How does a binder grip a helical surface where greasy side chains sit right beside acidic ones? Leucines and alanines offer nonpolar contact, but the neighbouring carboxylates are costly to strip of water unless they get a polar partner in return. That is the problem posed by our target, a HEAT repeat domain-containing protein from Pseudomonadota, possibly just one domain of it. Every structure and outcome here is computed, and no affinity has been measured.

The target sequence is: MRSRNAVDAEGGFLVLQRIASNRVAELLAEFETETDEGVRCWLLELIGEARSPAGFDLFCEQFAVGRESLRNWGIRGLQLLATPEARSFLYERGLPRTPA

Our starting binder, a nanobody, is: EVQLLESGGGLVQAGDSLRLSCAASGRTFSIYATGWFRQAPGKEREFVAAINRFSGRTYYADSVKGRFTISRDNAKNTVYLQMNSLKPEDTAIYYCAATTRVSALDPSDESQYDYWGQGTQVTVSS

A model of the two together, with the target as the first chain:
Amino acid sequence: MRSRNAVDAEGGFLVLQRIASNRVAELLAEFETETDEGVRCWLLELIGEARSPAGFDLFCEQFAVGRESLRNWGIRGLQLLATPEARSFLYERGLPRTPA
Amino acid sequence: EVQLLESGGGLVQAGDSLRLSCAASGRTFSIYATGWFRQAPGKEREFVAAINRFSGRTYYADSVKGRFTISRDNAKNTVYLQMNSLKPEDTAIYYCAATTRVSALDPSDESQYDYWGQGTQVTVSS
């Protein structure tokens, strides 16, 4: 659980009290328009922690085209999601299916 | 920008197969998903199939499941629609569409696609 007041500043760019599948769409929309790589990494981390299937395609994209940090967060998102699809994607590419 | 060009349409008989191609050019690595839509005379355009570029996940309208297969060749920037067991009700102009938006979570929603081809005619006679 996160306090909205404590994280409304610059470092608390996205404070979502609730990380549910219907809230992931809002995080995806924010990721789509965000240009700051640091904030994009934060968004991708939050989407990964939601463990929602709605993030699957984005994690695959960031693995394929993301720069260093974004790529790693994409892999992490797939590992956290742990669906059969995500595990197969990681396995086919020689990536660990569980976080280090 | 992304440009899309459909090909492979034509006149066939019921029961025949046909393969449509959608060749993408321009900023193709920004494409997130590609879909096929179709519009029969006097009807609204409807979703047929879609594929995510990176995950390879596919989606189909109920009316084509088991008969149509969408696939991709990322090296050629081309998406294919294999249409088997064609019926007269499959007669339509088939449009290829692409989205670059990661928030486009509903592949059947045509408003989520920003780039469209000109369409290719498929006519299935009985």
């Amino acid at each position: 659980m996160r306090s909205r007041n404590a994280v409304d500043a610059e470092g608390g760019f996205l404070v979502l009290q609730r990380i549910a599948s219907n809230r992931v769409a809002e995080l995806l929309a924010e990721f789509e328009t965000e240009t700051d790589e640091g904030v994009r990494c934060w968004l991708l981390e939050l989407i990964g922690e939601a463990r929602s299937p709605a993030g699957f395609d984005l994690f695959c994209e960031q693995f394929a085209v993301g720069r260093e940090s974004l790529r790693n967060w994409g892999i992490r998102g797939l590992q956290l999601l742990a669906t059969p699809e995500a595990r197969s994607f990681l396995y086919e590419r020689g990536l660990p299916r569980t976080p280090a | 920008e992304v440009q899309l060009l459909e090909s492979g349409g034509g006149l066939v008989q019921a029961g025949d197969s046909l393969r449509l191609s959608c060749a993408a050019s321009g900023r193709t690595f920004s494409i997130y998903a590609t879909g096929w839509f179709r519009q029969a005379p006097g009807k609204e355009r409807e979703f047929v199939a879609a594929i995510n570029r990176f995950s390879g996940r596919t989606y189909y309208a109920d009316s084509v499941k088991g008969r149509f297969t969408i696939s991709r060749d990322n090296a050629k920037n081309t998406v294919y629609l294999q249409m088997n067991s064609l019926k007269p009700e499959d007669t339509a102009i088939y449009y290829c569409a692409a989205t670059t938006r990661v928030s486009a979570l509903d592949p059947s929603d045509e408003s989520q696609y920003d780039y469209w081809g000109q369409g290719t005619q498929v006519t299935v006679s009985s």

Numbering runs sequentially along each chain, without an antibody scheme. Each trial modifies the best design so far, the incumbent, and is compared with it.

We begin with Y32F+F54L, and the variant shows reduced predicted binding. In CDR1, Y32 lies against target D57 and E61 and hydrogen-bonds to the backbone of target L58. In CDR2, F54 covers target C60, E61, A64 and V65. The substitutions remove a hydroxyl from one and an aromatic ring from the other. The variant has no reliable modelled placement, and we cannot separate the two effects.

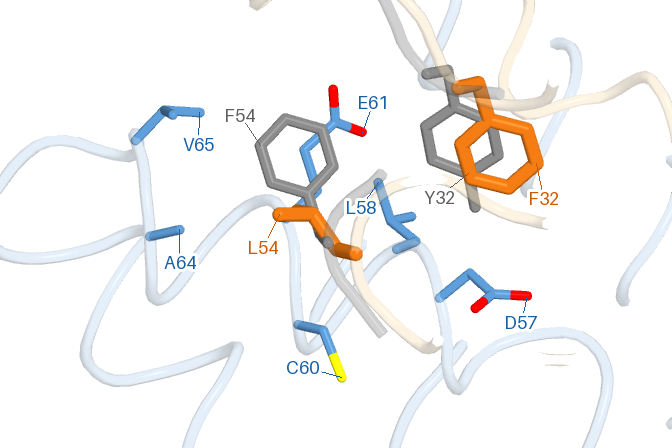
Y32F+F54L near target D57, L58, E61 and V65, with old side chains gray, new ones orange and target residues blue. Throughout, dashed lines are the polar contacts of just the one model drawn; a bond that most other predictions lack is treated as absent in the text.

Trial 2, R101K+L105F, appears to impair binding in the prediction. Both positions are in CDR3, where R101 rests against target E32 and L105 against target A25, L28 and A54. Lysine keeps the charge but loses the flat guanidinium group, while phenylalanine adds bulk. Either might disturb the fit, but no dependable arrangement emerges to tell us which.

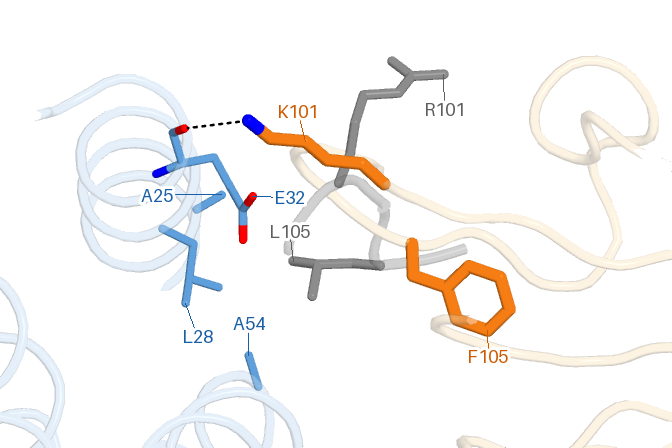
R101K+L105F with target A25, L28, E32 and A54.

Trial 3 is L105D. Put simply, it is predicted to make this binder stick less tightly. The complex is left uncertain, but the likely chemistry is straightforward: a carboxylate replaces leucine among the target's two alanines and L28, whose side chains cannot compensate it for lost water.

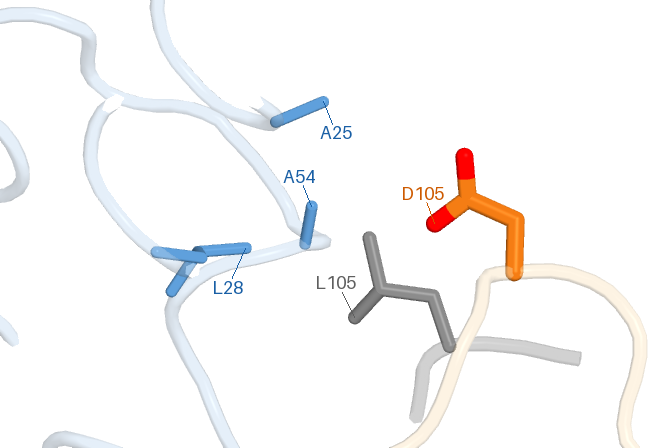
L105D with target A25, L28 and A54.

In trial 4, the S103H variant shows reduced computed binding. This CDR3 serine tucks against target L28 and A29 and hydrogen-bonds to target E32. Histidine can also hydrogen-bond, but its ring may be too large here. That remains an inference, since the variant finds no clear position on the target.

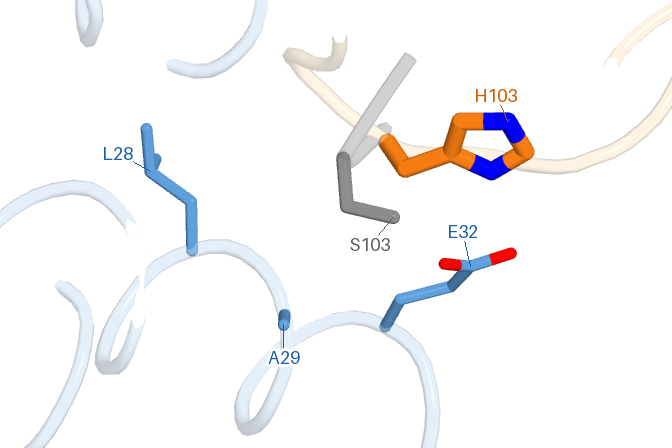
S103H with target L28, A29 and E32.

Trial 5, R101Q, appears to impair modelled binding, again without a trustworthy complex. Glutamine is shorter than arginine and neutral, so it may offer target E32 less surface and less attraction. The original contact is packing rather than a salt bridge, though, so we should hesitate to blame charge alone.

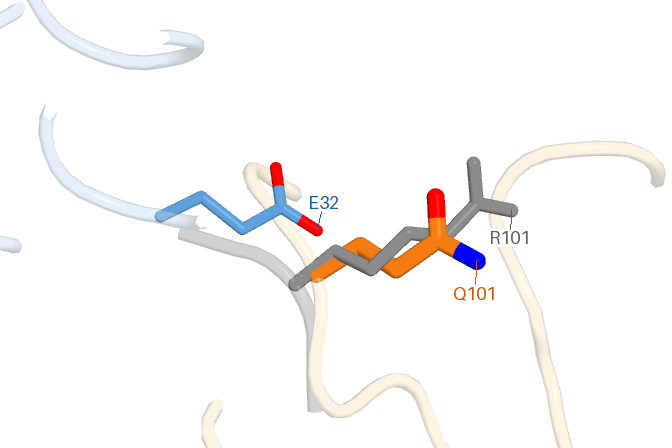
R101Q laid onto the earlier design's pose, beside target E32.

Trial 6, Y32S+R101Y, is expected to leave the binder sticking about as before. Y101 takes over the contact with target E32, suggesting that a broad, flat side chain can serve without a positive charge. S32 only grazes target E61. Meanwhile, V102 loses target E32 and L58, and S103 loses target A29. These thinner contacts do not explain the level outcome. The starting design stays the incumbent.

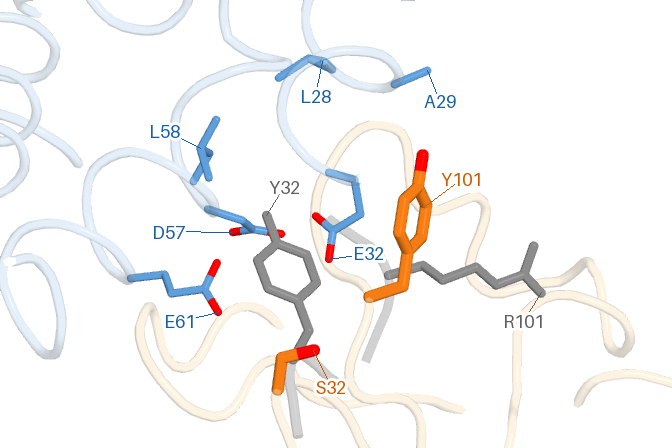
Y32S+R101Y with target L28, A29, E32, D57, L58 and E61.

In trial 7, the F54Y+V102A variant shows reduced predicted binding. Tyrosine brings a hydroxyl to the largely nonpolar patch around target A64 and V65, while alanine shortens the CDR3 side chain that reaches target E32 and L58. Both are plausible costs, and with no credible docked structure we cannot choose between them.

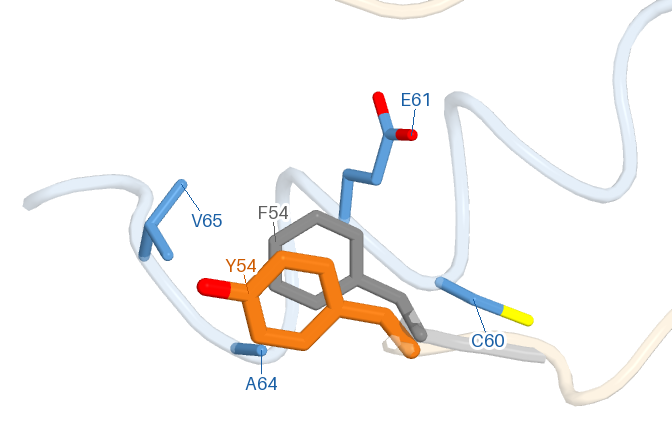
F54Y with target C60, E61, A64 and V65.

Trial 8, N52L+S103T, appears to impair computed binding. Leucine cannot make the hydrogen bond that N52, in CDR2, gives target D57. Threonine retains a hydroxyl but adds a methyl group near target L28 and A29. The variant's placement is unresolved, so neither substitution can be singled out.

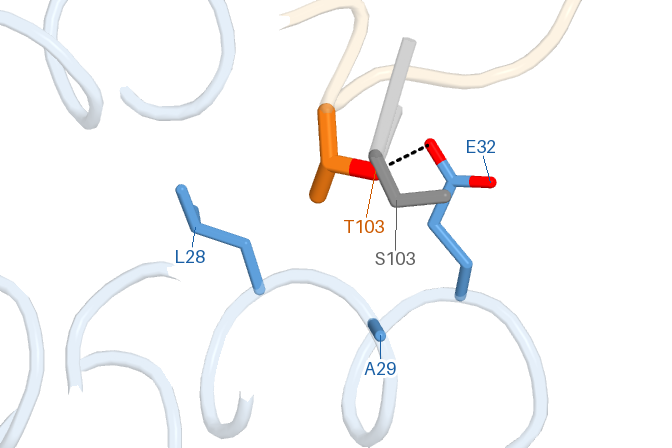
S103T with target L28, A29 and E32.

Trial 9, R57I+V102I, is predicted to make the binder hold less tightly. Replacing R57 in CDR2 removes the charge behind its salt bridge to target E85, and I102 needs more room than valine beside target E32 and L58. Lost attraction or crowding could be responsible, but the modelled complex is too uncertain to say.

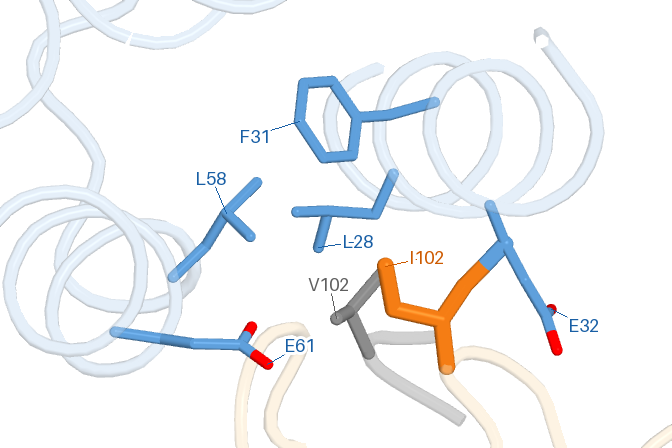
V102I with target L28, F31, E32, L58 and E61.

In trial 10, the N52Y+V102P variant shows improved predicted binding. Y52 gives up the hydrogen bond to target D57 but still lies against it, and P102 keeps valine's contacts with target E32 and L58. The gains appear nearby: Y32 now presses on target L58, while the binder's R57 meets target F56 and forms a salt bridge with target D57. That acid thus acquires a charged partner, which may account for the improvement. Both substitutions enter the new incumbent.

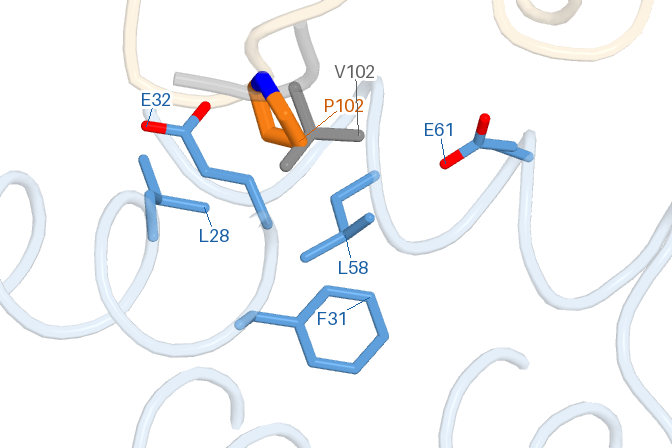
V102P with target L28, F31, E32, L58 and E61.

Trial 11, F54Y+T99S, appears to impair modelled binding severely, leaving no convincing complex. T99, in CDR3, makes no lasting contact with the target, so suspicion falls on the new hydroxyl near target A64 and V65. Still, serine could alter the loop's shape indirectly.

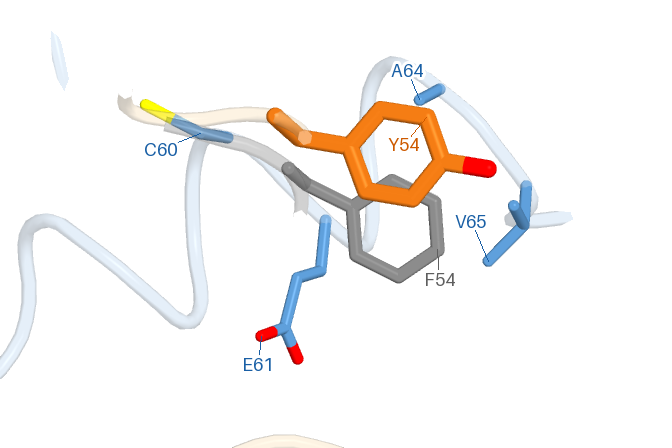
F54Y beside target C60, E61, A64 and V65.

Trial 12, F54Y+S103A, is expected to loosen the binder's grip. Alanine removes the hydroxyl available to target E32, and the variant again lacks a settled position. Every pairing containing F54Y has now lost ground, which suggests that the patch prefers an unadorned ring, although the substitution is never tested alone.

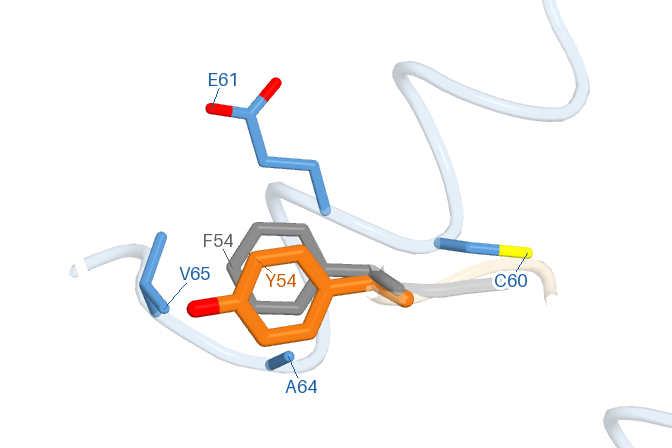
F54Y and target residues C60, E61, A64 and V65.

In trial 13, the P102V variant shows greatly improved predicted binding. The restored valine touches target E32 and L58, as proline does, and adds a backbone hydrogen bond to target E32. Proline has no amide hydrogen to donate, which probably explains the difference. R57 loses its salt bridge to target E85, so that pairing looks dispensable.

This becomes the incumbent. It differs from the start only by N52Y, so we can now credit that tyrosine with a predicted gain of its own.

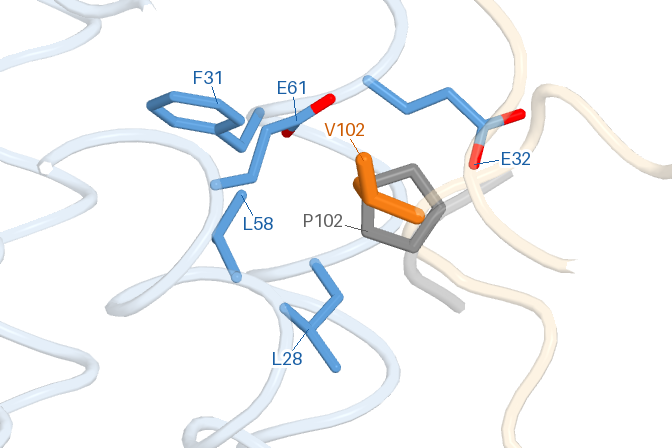
P102V with target L28, F31, E32, L58 and E61.

Trial 14, Y32F+Y59V, appears to improve computed binding. F32 keeps the ring's contacts with target D57, L58 and E61 while giving up the hydrogen bond to that leucine's backbone. Position 59, in CDR2, has no persistent target contact before or after. The hydroxyl at 32 therefore seems unnecessary, but the contacts do not explain the gain or show which substitution earns it. Both are carried forward.

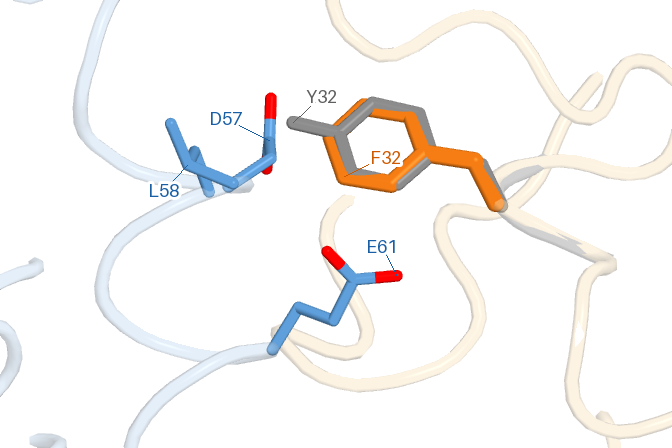
Y32F with target D57, L58 and E61.

Trial 15, Y52R+R101M, is predicted to make the binder stick far less tightly. Arginine might seem a natural partner for target D57, but the binder's R57 already fills that role, and a second positive charge could repel it. Methionine, meanwhile, offers target E32 neither a charge nor a flat face. With no reliable structure, both explanations stay tentative.

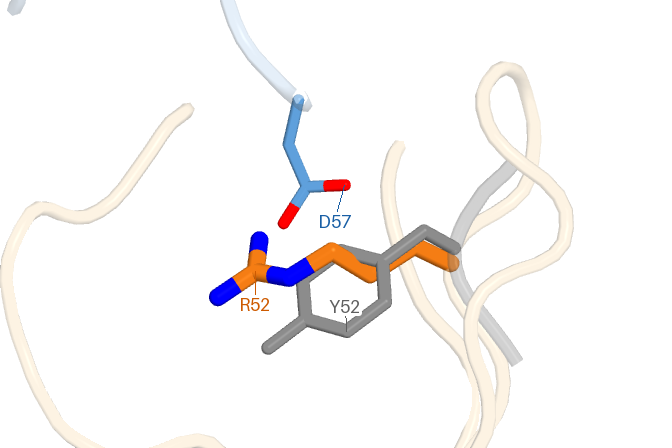
Y52R beside target D57.

In trial 16, the Y52G+F54I variant shows sharply reduced predicted binding. Glycine leaves position 52 without a steady hold on target D57. I54 still meets target C60, E61 and A64, but trades target V65 for target F89. Removing both rings probably leaves CDR2 a poorer fit, though we cannot apportion the loss.

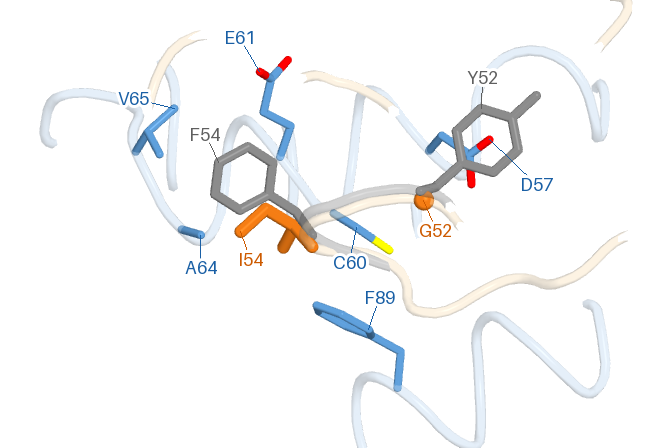
Y52G+F54I with target D57, C60, E61, A64, V65 and F89.

The best design overall is the incumbent from trial 14, carrying Y32F+N52Y+Y59V. Its modelled interface is confident, and its predicted binding is far better than that of the start.

Its sequence is: EVQLLESGGGLVQAGDSLRLSCAASGRTFSIFATGWFRQAPGKEREFVAAIYRFSGRTVYADSVKGRFTISRDNAKNTVYLQMNSLKPEDTAIYYCAATTRVSALDPSDESQYDYWGQGTQVTVSS

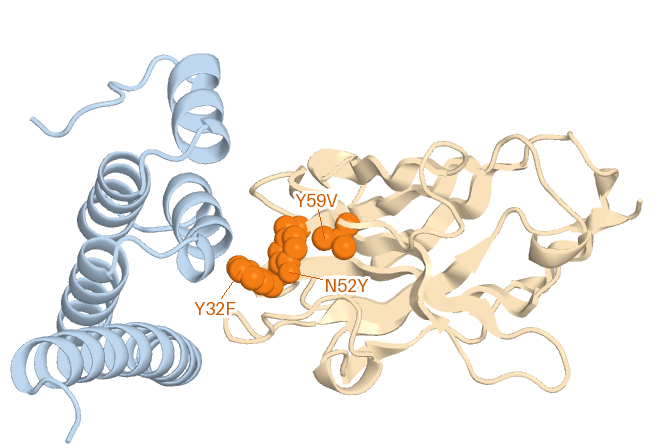
The whole final complex, with the target pale blue, the binder pale orange and side chains that differ from the start as orange spheres.

So what does this target want? The predictions favor aromatic rings along one stretch of helix: binder F32 over target D57, L58 and E61, Y52 against target D57, and F54 across target C60, E61, A64 and V65. They also favor giving the acids polar partners. Target D57 receives a hydrogen bond from S55 and a salt bridge from R57, while target E32 receives hydrogen bonds from the backbone of V102 and from both the backbone and side chain of S103.

In CDR3, the preferred pattern is a large side chain with a flat group at 101, arginine or perhaps tyrosine, then valine at 102, a small serine at 103, and nonpolar leucine at 105 against target L28 and A54.

The clearest things to avoid, on these predictions, are glutamine at 101, proline at 102, histidine at 103 and aspartate at 105. Replacing F54, or exchanging Y52 for arginine or glycine, also looks unfavorable, though that evidence comes only from paired substitutions.